# Side-chain substitutions in a minibinder against ribosomal protein uL6

The starting design was a 65-residue minibinder with five strands and a helix, modelled against large ribosomal subunit protein uL6 from Bacillota.

Target sequence: MSRIGKNPIVMPAGVTAKFENGLLTVNGPKGALTQEVNSVIGVNIEGQTLSFVIAKETADSNAKHGLYRALANNMVKGVSEGFKKTLLVSGVGYKVAVQGNKLVMNLGLSHPVELEIPQGLQVACPNTTEINVTGIDKQAVGQFASKIKFTRPVEPYHGYGIRYADQVVVRKVGKTAGKGKK

Starting binder sequence: MKRYFLYKLVGNKLYSKEISEKMAKFFEKIFKGLGLEFFEDEKDGKTITELFLDDIMVKIVEENQ

A model of the two together, with the target as the first chain:
């Protein structure tokens, strides 16, 4: 495995990037995202290849290097493919629906739970027990999906509650030192 | 012996703290549900594993013998 920060990002067709005044902007078919990049990290854009280098060695430059590369990869994927998180609702009488700009959930509580849908996200309920959260900002999608889930987490006794439909584990190339040290 | 560290990027500043193995496994479980990425490196006689989700990283440092 190579280190995540040294692993260049290959942007698909229709995705472009610009780095000016410490701000990385990624544009694609689904929209645009921006990210501040600390000056200790340099950003290289060569054709459709986006990569990151340590411009100034500091105590935490390695961590920043990996984090900015990981965030940029999410930006590229978000503006090209988008992100979607599906939640499933189990329980007698439990139901969910979108009403206007709110997700309304009846979860066996004394009153319905209403969550405002954040700007930039789309929420759909294909049926009364399924919730789809979509958007280009991976963190925003994940945060709202987590907020929904923790309204009534699945309990182990009867399996009632809200759970993610699946878990996605993404392993990066670079599982050992990628420089050929081994 | 493994040591665990949590890093969070807020704007252009990085915050860190050492965390317990129990806490690190809790974050790994959460990351797995939200699209975990990781890599491993060896530096200065230590094995370093970094687990990334968004603006958060869990770093695992194992001293080599």
């Amino acid at each position: 495995m190579s280190r995540i920060g040294k692993n260049p990002i290959v942007m698909p067709a229709g995705v472009t990037a610009k780095f000016e005044n410490g701000l990385l902007t990624v544009n694609g078919p689904k929209g645009a995202l921006t990210q501040e990049v600390n000056s200790v990290i340099g950003v290289n854009i060569e054709g459709q290849t986006l990569s990151f280098v340590i411009a100034k060695e500091t105590a935490d430059s390695n961590a920043k290097h990996g984090l900015y590369r990981a965030l940029a990869n999410n930006m590229v994927k978000g503006v090209s493919e988008g992100f979607k998180k599906t939640l499933l609702v189990s329980g007698v009488g439990y139901k969910v629906a979108v009403q206007g700009n709110k997700l309304v959930m009846n979860l066996g509580l004394s009153h319905p739970v209403e969550l405002e849908i954040p700007q930039g996200l789309q929420v759909a309920c294909p049926n009364t027990t399924e919730i789809n959260v979509t958007g280009i900002d991976k963190q925003a999608v994940g945060q709202f999906a987590s907020k929904i889930k923790f309204t009534r987490p699945v309990e182990p006794y009867h399996g009632y509650g809200i759970r993610y439909a699946d878990q996605v584990v993404v392993r990066k190339v670079g599982k050992t030192a990628g420089k050929g040290k081994k | 012996m493994k040591r665990y560290f949590l890093y969070k990027l807020v704007g252009n500043k990085l915050y860190s703290k050492e965390i317990s193995e129990k806490m690190a496994k809790f974050f790994e479980k959460i990351f797995k549900g939200l699209g975990l990425e990781f890599f491993e490196d060896e530096k200065d006689g230590k094995t370093i594993t970094e687990l990334f989700l968004d603006d958060i990283m869990v770093k695992i440092v194992e001293e080599n013998q």

The binder's strands laid Tyr7, Leu9, Phe52 and Met57 against a helical surface formed by target Ala63, Gly66, Leu67, Tyr68 and Ala70. At the end of the binder's helix, Leu34 rested on target Gly142 and Tyr164. Along the third strand, binder Glu37 and Asp41 formed salt bridges with target Lys172 and Arg3, respectively. All structures and binding effects described here come from computation rather than experiment.

Each step altered the template, meaning the best binder up to that point.

## Step 1: Phe39 to Pro

Changing Phe39 to Pro left predicted affinity about the same, and the template was kept. In the third strand, the phenylalanine had leaned on target Ile4. Proline found no lasting contact, and the binder adopted a different pose. The contacts do not explain why this cost so little.

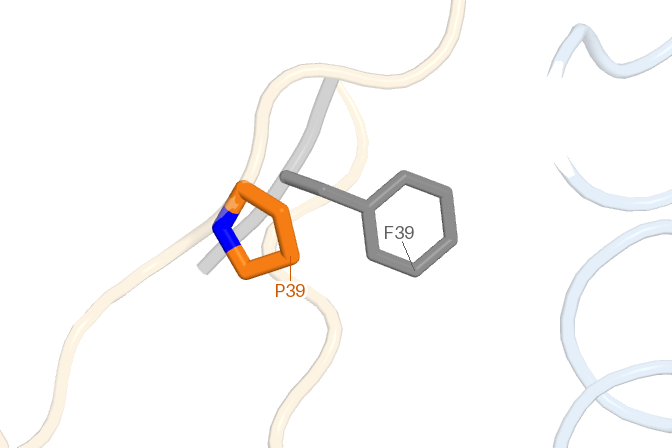
Phe39 to Pro, with the old binder laid onto the new pose, the old side chain gray and the new orange; target residues, blue in close-ups, are too distant to appear here. These views use one predicted model apiece and draw its polar contacts as dashes; the text goes by what most predictions agree on, which may be fewer bonds.

## Step 2: Phe38 to Tyr

Phe38 to Tyr was level with the template by the score and was not adopted. This third-strand ring still lay against target Arg171 and now also reached Lys172, while binder Glu37 gained a hydrogen bond to target Asn73. The added contacts brought no evident benefit.

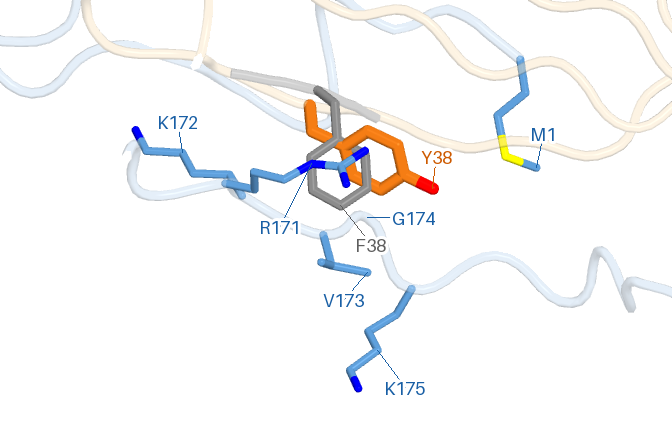
Phe38 to Tyr, near target Met1 and the stretch from Arg171 to Lys175.

## Step 3: Asp54 to Leu and Met57 to Leu

Together, Asp54 to Leu and Met57 to Leu were expected to leave affinity essentially unchanged, so neither was retained. Loop residue Asp54 had hydrogen-bonded to target Asn74 and rested on Gln139, while Met57, in the fifth strand, had covered target Ala63 and Leu67. In the variant's different pose, Leu54 only grazed target Gln143, and Leu57 brushed target Leu67, Leu71 and Gln139.

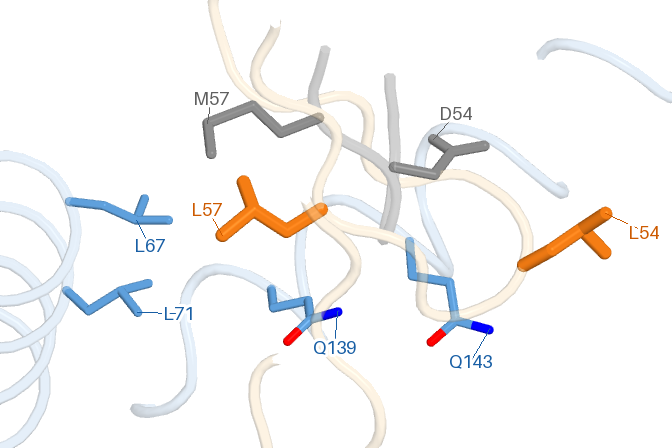
Asp54 to Leu and Met57 to Leu, with the old binder laid onto the new pose beside target Leu67, Leu71, Gln139 and Gln143.

## Step 4: Phe38 to Ser

Phe38 to Ser was expected to enhance affinity greatly, and this variant became the template. Serine gave up the ring's contact with target Arg171 and had no stable partner, but binder Leu34 gained a backbone hydrogen bond to target Lys138. Since Phe and Tyr had fared alike, a bulky ring here may have kept the nearby helix end from settling onto the target.

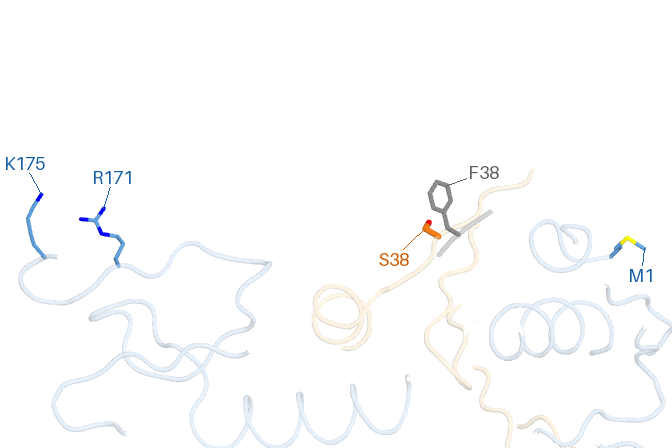
Phe38 to Ser, with target Met1, Arg171 and Lys175.

## Step 5: Leu14 to Glu and Leu34 to Gln

The combination of Leu14 to Glu and Leu34 to Gln was predicted to destabilize the complex severely and was discarded. Leu14, in the second strand, had lain against target Asp60 and Lys64. Leu34 had contacted target Gly142 and Tyr164, with a backbone bond to Lys138. The variant could not be placed reliably. Loss of nonpolar packing is a plausible cause, though the blame cannot be divided between the substitutions.

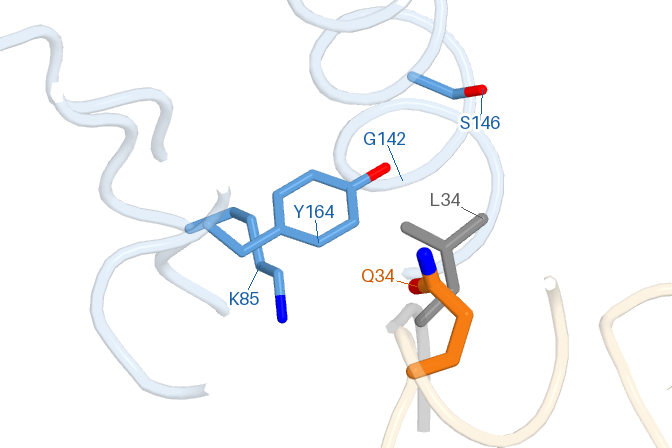
Leu34 to Gln, with the variant laid onto the earlier pose beside target Lys85, Gly142, Ser146 and Tyr164.

## Step 6: Gly11 to Lys

With Gly11 to Lys, the design was expected to be a much weaker binder, and the template stood. The loop glycine had lightly touched target Gln35, Glu36 and Tyr68. Lysine held no consistent contact, and the binder sat differently. The loop may depend on glycine's small size or unusual backbone freedom.

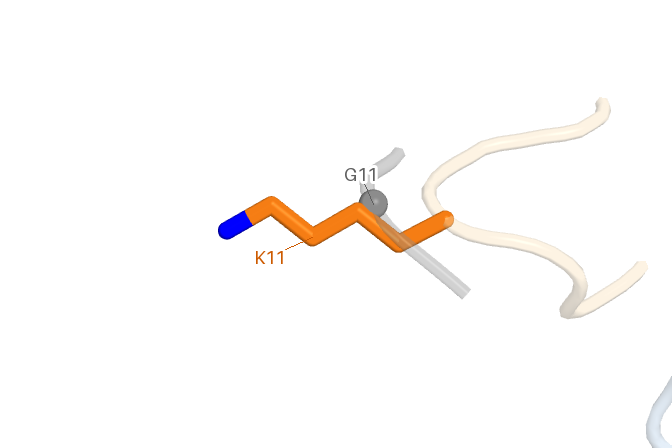
Gly11 to Lys, with the old binder laid onto the new pose and no target residue near enough to draw.

## Step 7: Gly33 to Glu and Ile56 to Met

The variant carrying Gly33 to Glu and Ile56 to Met was superior by the score, and both substitutions entered the template. In the binder's helix, Glu33 kept glycine's backbone hydrogen bond to target Lys85 and added a salt bridge to Lys149 and packing against Tyr164. Binder Gly35 also gained a backbone bond to target Lys138. In the fifth strand, Met56 only skimmed target Leu67, as isoleucine had. The contacts point toward Glu33, but this step alone could not assign credit.

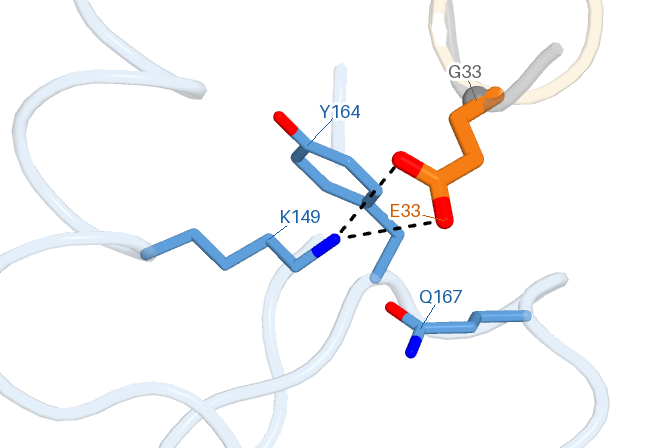
Gly33 to Glu, with target Lys149, Tyr164 and Gln167.

## Step 8: Phe39 to Ser

Phe39 to Ser was predicted to stabilize the complex and was carried forward. Where the ring had met target Ile4, serine lay against both Arg3 and Ile4. A small side chain may let the third strand approach the target's amino terminus, and serine, unlike the earlier proline, preserves an ordinary strand backbone.

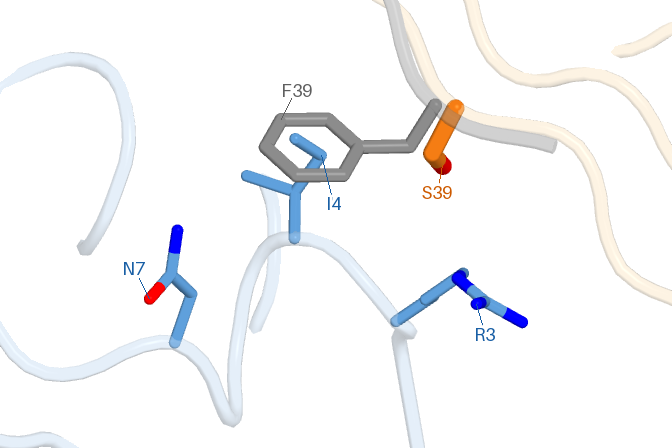
Phe39 to Ser, beside target Arg3, Ile4 and Asn7.

## Step 9: Asn12 to Asp

Expected affinity hardly moved with Asn12 to Asp, and the template was unchanged. This loop position kept its packing and backbone hydrogen bond with target Asn38 but no longer rested on Glu36. Binder Leu14 and Asp41 lost packing against target Ala63 and Arg3, respectively. A bond made through the backbone can survive a side-chain change, which may explain the tolerance.

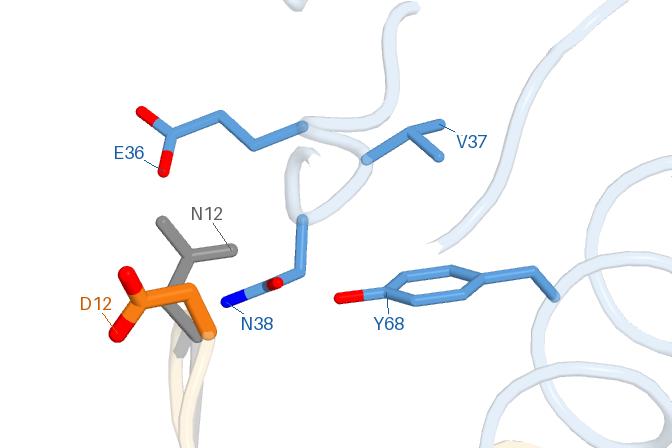
Asn12 to Asp, among target Glu36, Val37, Asn38 and Tyr68.

## Step 10: Asp55 to Asn

Asp55 to Asn was about equal by the score and was set aside. The loop aspartate had hydrogen-bonded to target Gln139, whereas asparagine made only glancing contact with target Leu67, Leu71 and Gln139. The pose shifted, bringing binder Leu9 onto target Leu67 and taking binder Leu14 off target Ala63. These changes may have offset each other.

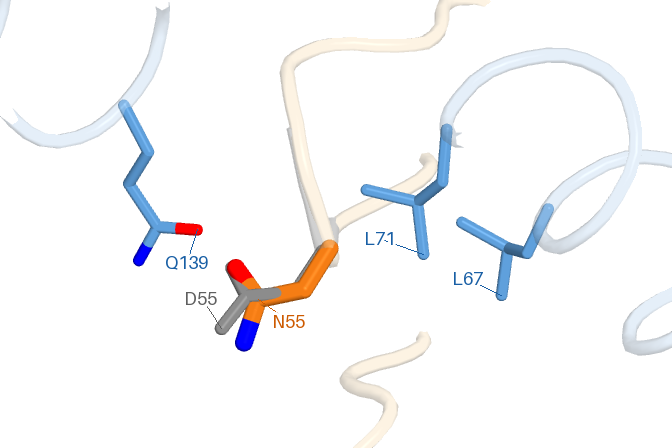
Asp55 to Asn, with target Leu67, Leu71 and Gln139.

## Step 11: Glu50 to His

Glu50 to His was expected to reduce affinity, so glutamate stayed. From the fourth strand it had hydrogen-bonded to target Ser2, while histidine made no persistent contact. The ring probably could not reproduce the reach and geometry of the carboxylate.

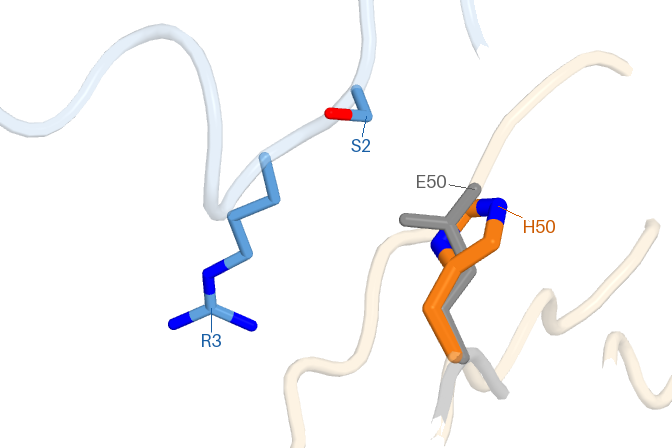
Glu50 to His, near target Ser2 and Arg3.

## Step 12: Glu40 to Tyr

Predicted stability was much the same after Glu40 to Tyr, which was not kept. This third-strand position went from faint contact with target Arg3 to a backbone hydrogen bond with it. Neither side chain appeared to contribute much to the interface.

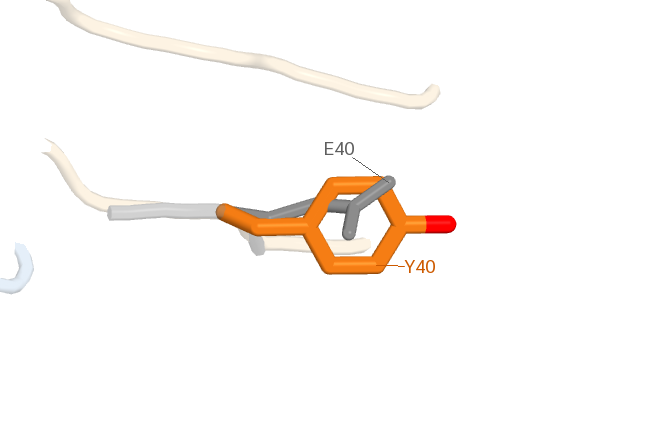
Glu40 to Tyr, with no target residue close enough to be shown.

## Step 13: Asp54 to Tyr

Asp54 to Tyr gave a binder of similar expected strength, leaving the template in place. In this template, the aspartate formed a salt bridge with target Lys138 and rested on Gln139. Tyrosine lay against both, but the bridge disappeared, as did the hydrogen bonds from binder Leu34 to target Lys138 and from binder Asp55 to target Gln139. Binder Leu14 also left target Ala63. Packing by the ring may have compensated.

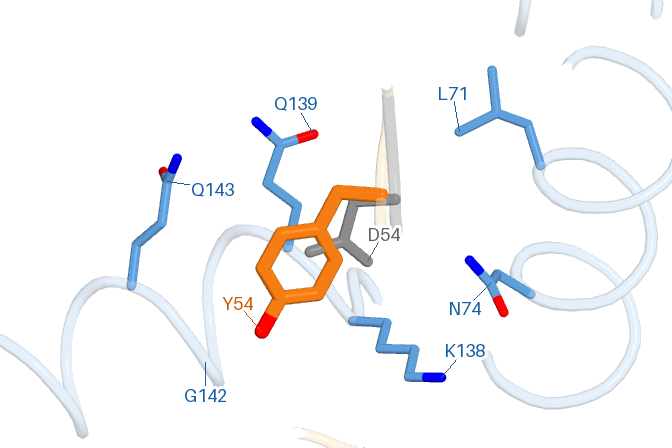
Asp54 to Tyr, with target Leu71, Asn74, Lys138, Gln139, Gly142 and Gln143.

## Step 14: Glu37 to Tyr

Glu37 to Tyr was far inferior by the score and was rejected. By now, this third-strand glutamate lay against target Ile4 and formed a salt bridge with Arg69. Tyrosine scarcely reached target Arg69, Ala70 and Asn73. Losing the charge pair with no firm packing in return probably explains the drop.

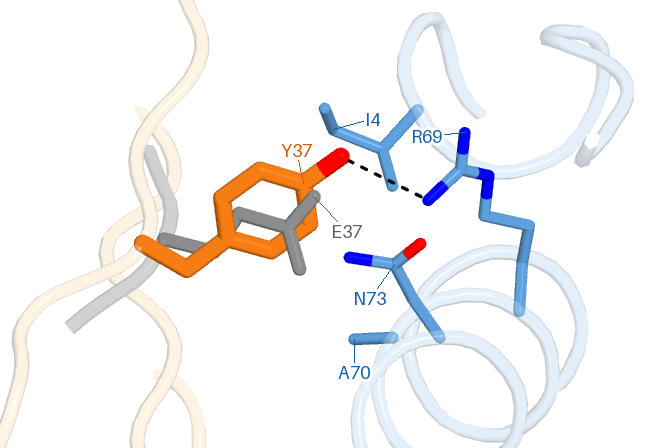
Glu37 to Tyr, beside target Ile4, Arg69, Ala70 and Asn73.

## Step 15: Glu33 to Ile

Glu33 to Ile was predicted to destabilize the complex, and the template kept its glutamate. Isoleucine preserved the backbone bond to target Lys85 and the contact with Tyr164, but could not pair with Lys149. Binder Leu14 and Asp41 also lost packing on target Ala63 and Arg3. Those same losses had been tolerated in step 9, so the missing salt bridge is the likelier cause.

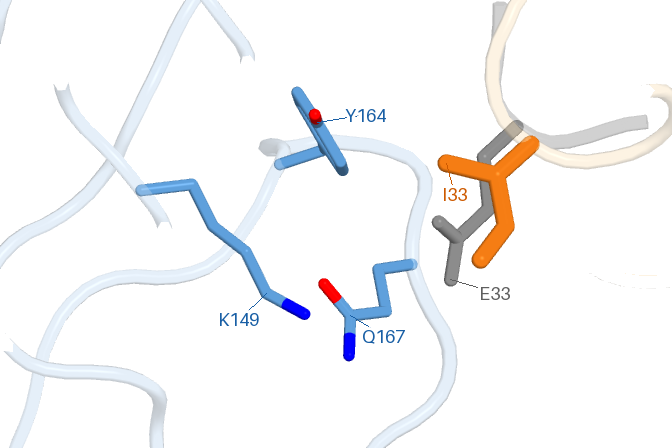
Glu33 to Ile, with target Lys149, Tyr164 and Gln167.

## Step 16: Glu40 to Asn

Glu40 to Asn made no appreciable difference to predicted affinity and was not adopted. Like tyrosine, asparagine replaced a marginal contact with target Arg3 with a backbone hydrogen bond. Similar outcomes for such different residues suggest that this side chain mattered little.

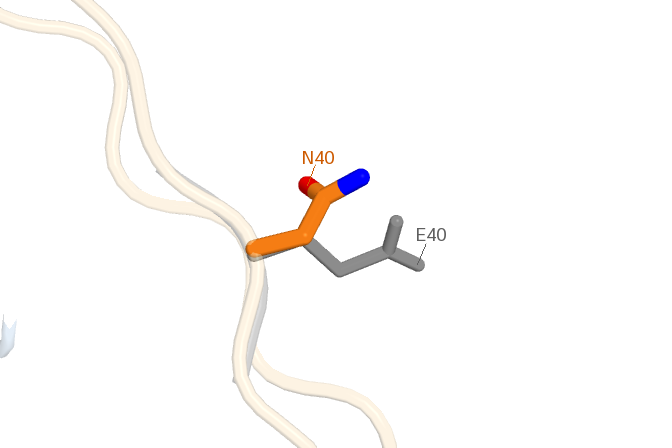
Glu40 to Asn, with no target residue within drawing range.

## Step 17: Leu34 to Ile

Leu34 to Ile was expected to reduce affinity sharply, so leucine remained. Its packing on target Gly142 and Tyr164 and its backbone bond to Lys138 gave way to a backbone bond to target Lys85. Binder Leu14 also lost contact with target Ala63. Isoleucine is similarly nonpolar but branches nearer the backbone, which suggests that this site selects for shape.

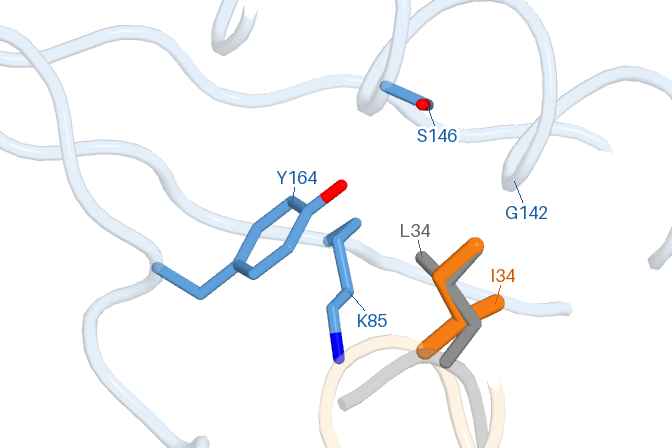
Leu34 to Ile, among target Lys85, Gly142, Ser146 and Tyr164.

## Step 18: Glu50 to Thr

The Glu50 to Thr variant was expected to be a far weaker binder and was dropped. Like histidine, threonine lost the hydrogen bond to target Ser2 and found no replacement. Both results suggest a need for glutamate's long polar side chain, although the contacts do not explain why threonine cost more.

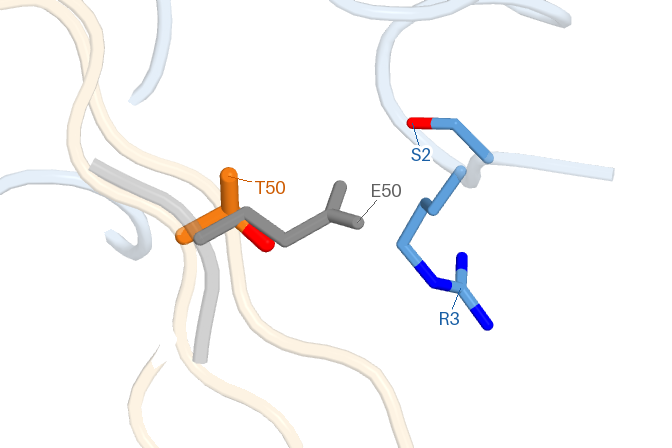
Glu50 to Thr, near target Ser2 and Arg3.

## The resulting design

The best design overall was the template established in step 8, carrying Gly33 to Glu, Phe38 to Ser, Phe39 to Ser and Ile56 to Met. It was far superior to the start by the score, and its interface was predicted with confidence.

Final binder sequence: MKRYFLYKLVGNKLYSKEISEKMAKFFEKIFKELGLESSEDEKDGKTITELFLDDMMVKIVEENQ

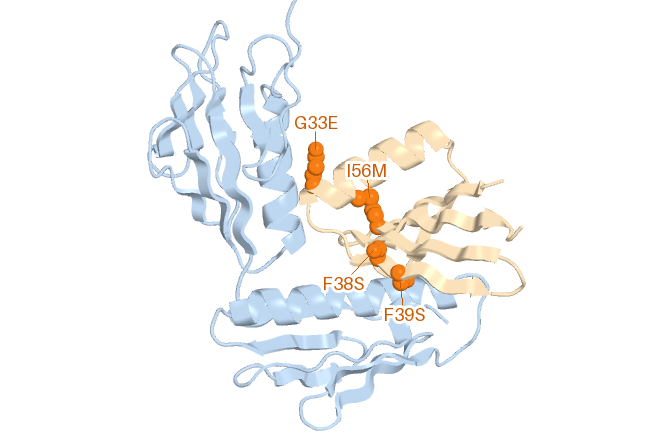
The whole final complex, with the target pale blue, the binder pale orange and the side chains that differ from the start as orange spheres.

## What this target wants from a binder

The predictions favored a nonpolar centre bordered by acidic side chains. Binder Tyr7, Leu9, Leu14, Phe52 and Met57 covered the target surface from Asp60 to Ala70, although none was varied alone. At binder position 34, the predictions favored leucine against target Gly142 and Tyr164, and even isoleucine was a poor replacement.

Around that centre, glutamate was preferred at binder positions 33, 37 and 50, facing target Lys149, Arg69 and Ser2, respectively. Small serines were favored at binder positions 38 and 39, and glycine at 11, while positions 12, 40, 54 and 55 tolerated the replacements tried. The predictions argued against aromatic rings at 38 and 39, lysine at 11, polar replacement of Leu14 and Leu34 together, and loss of any of those preferred glutamates.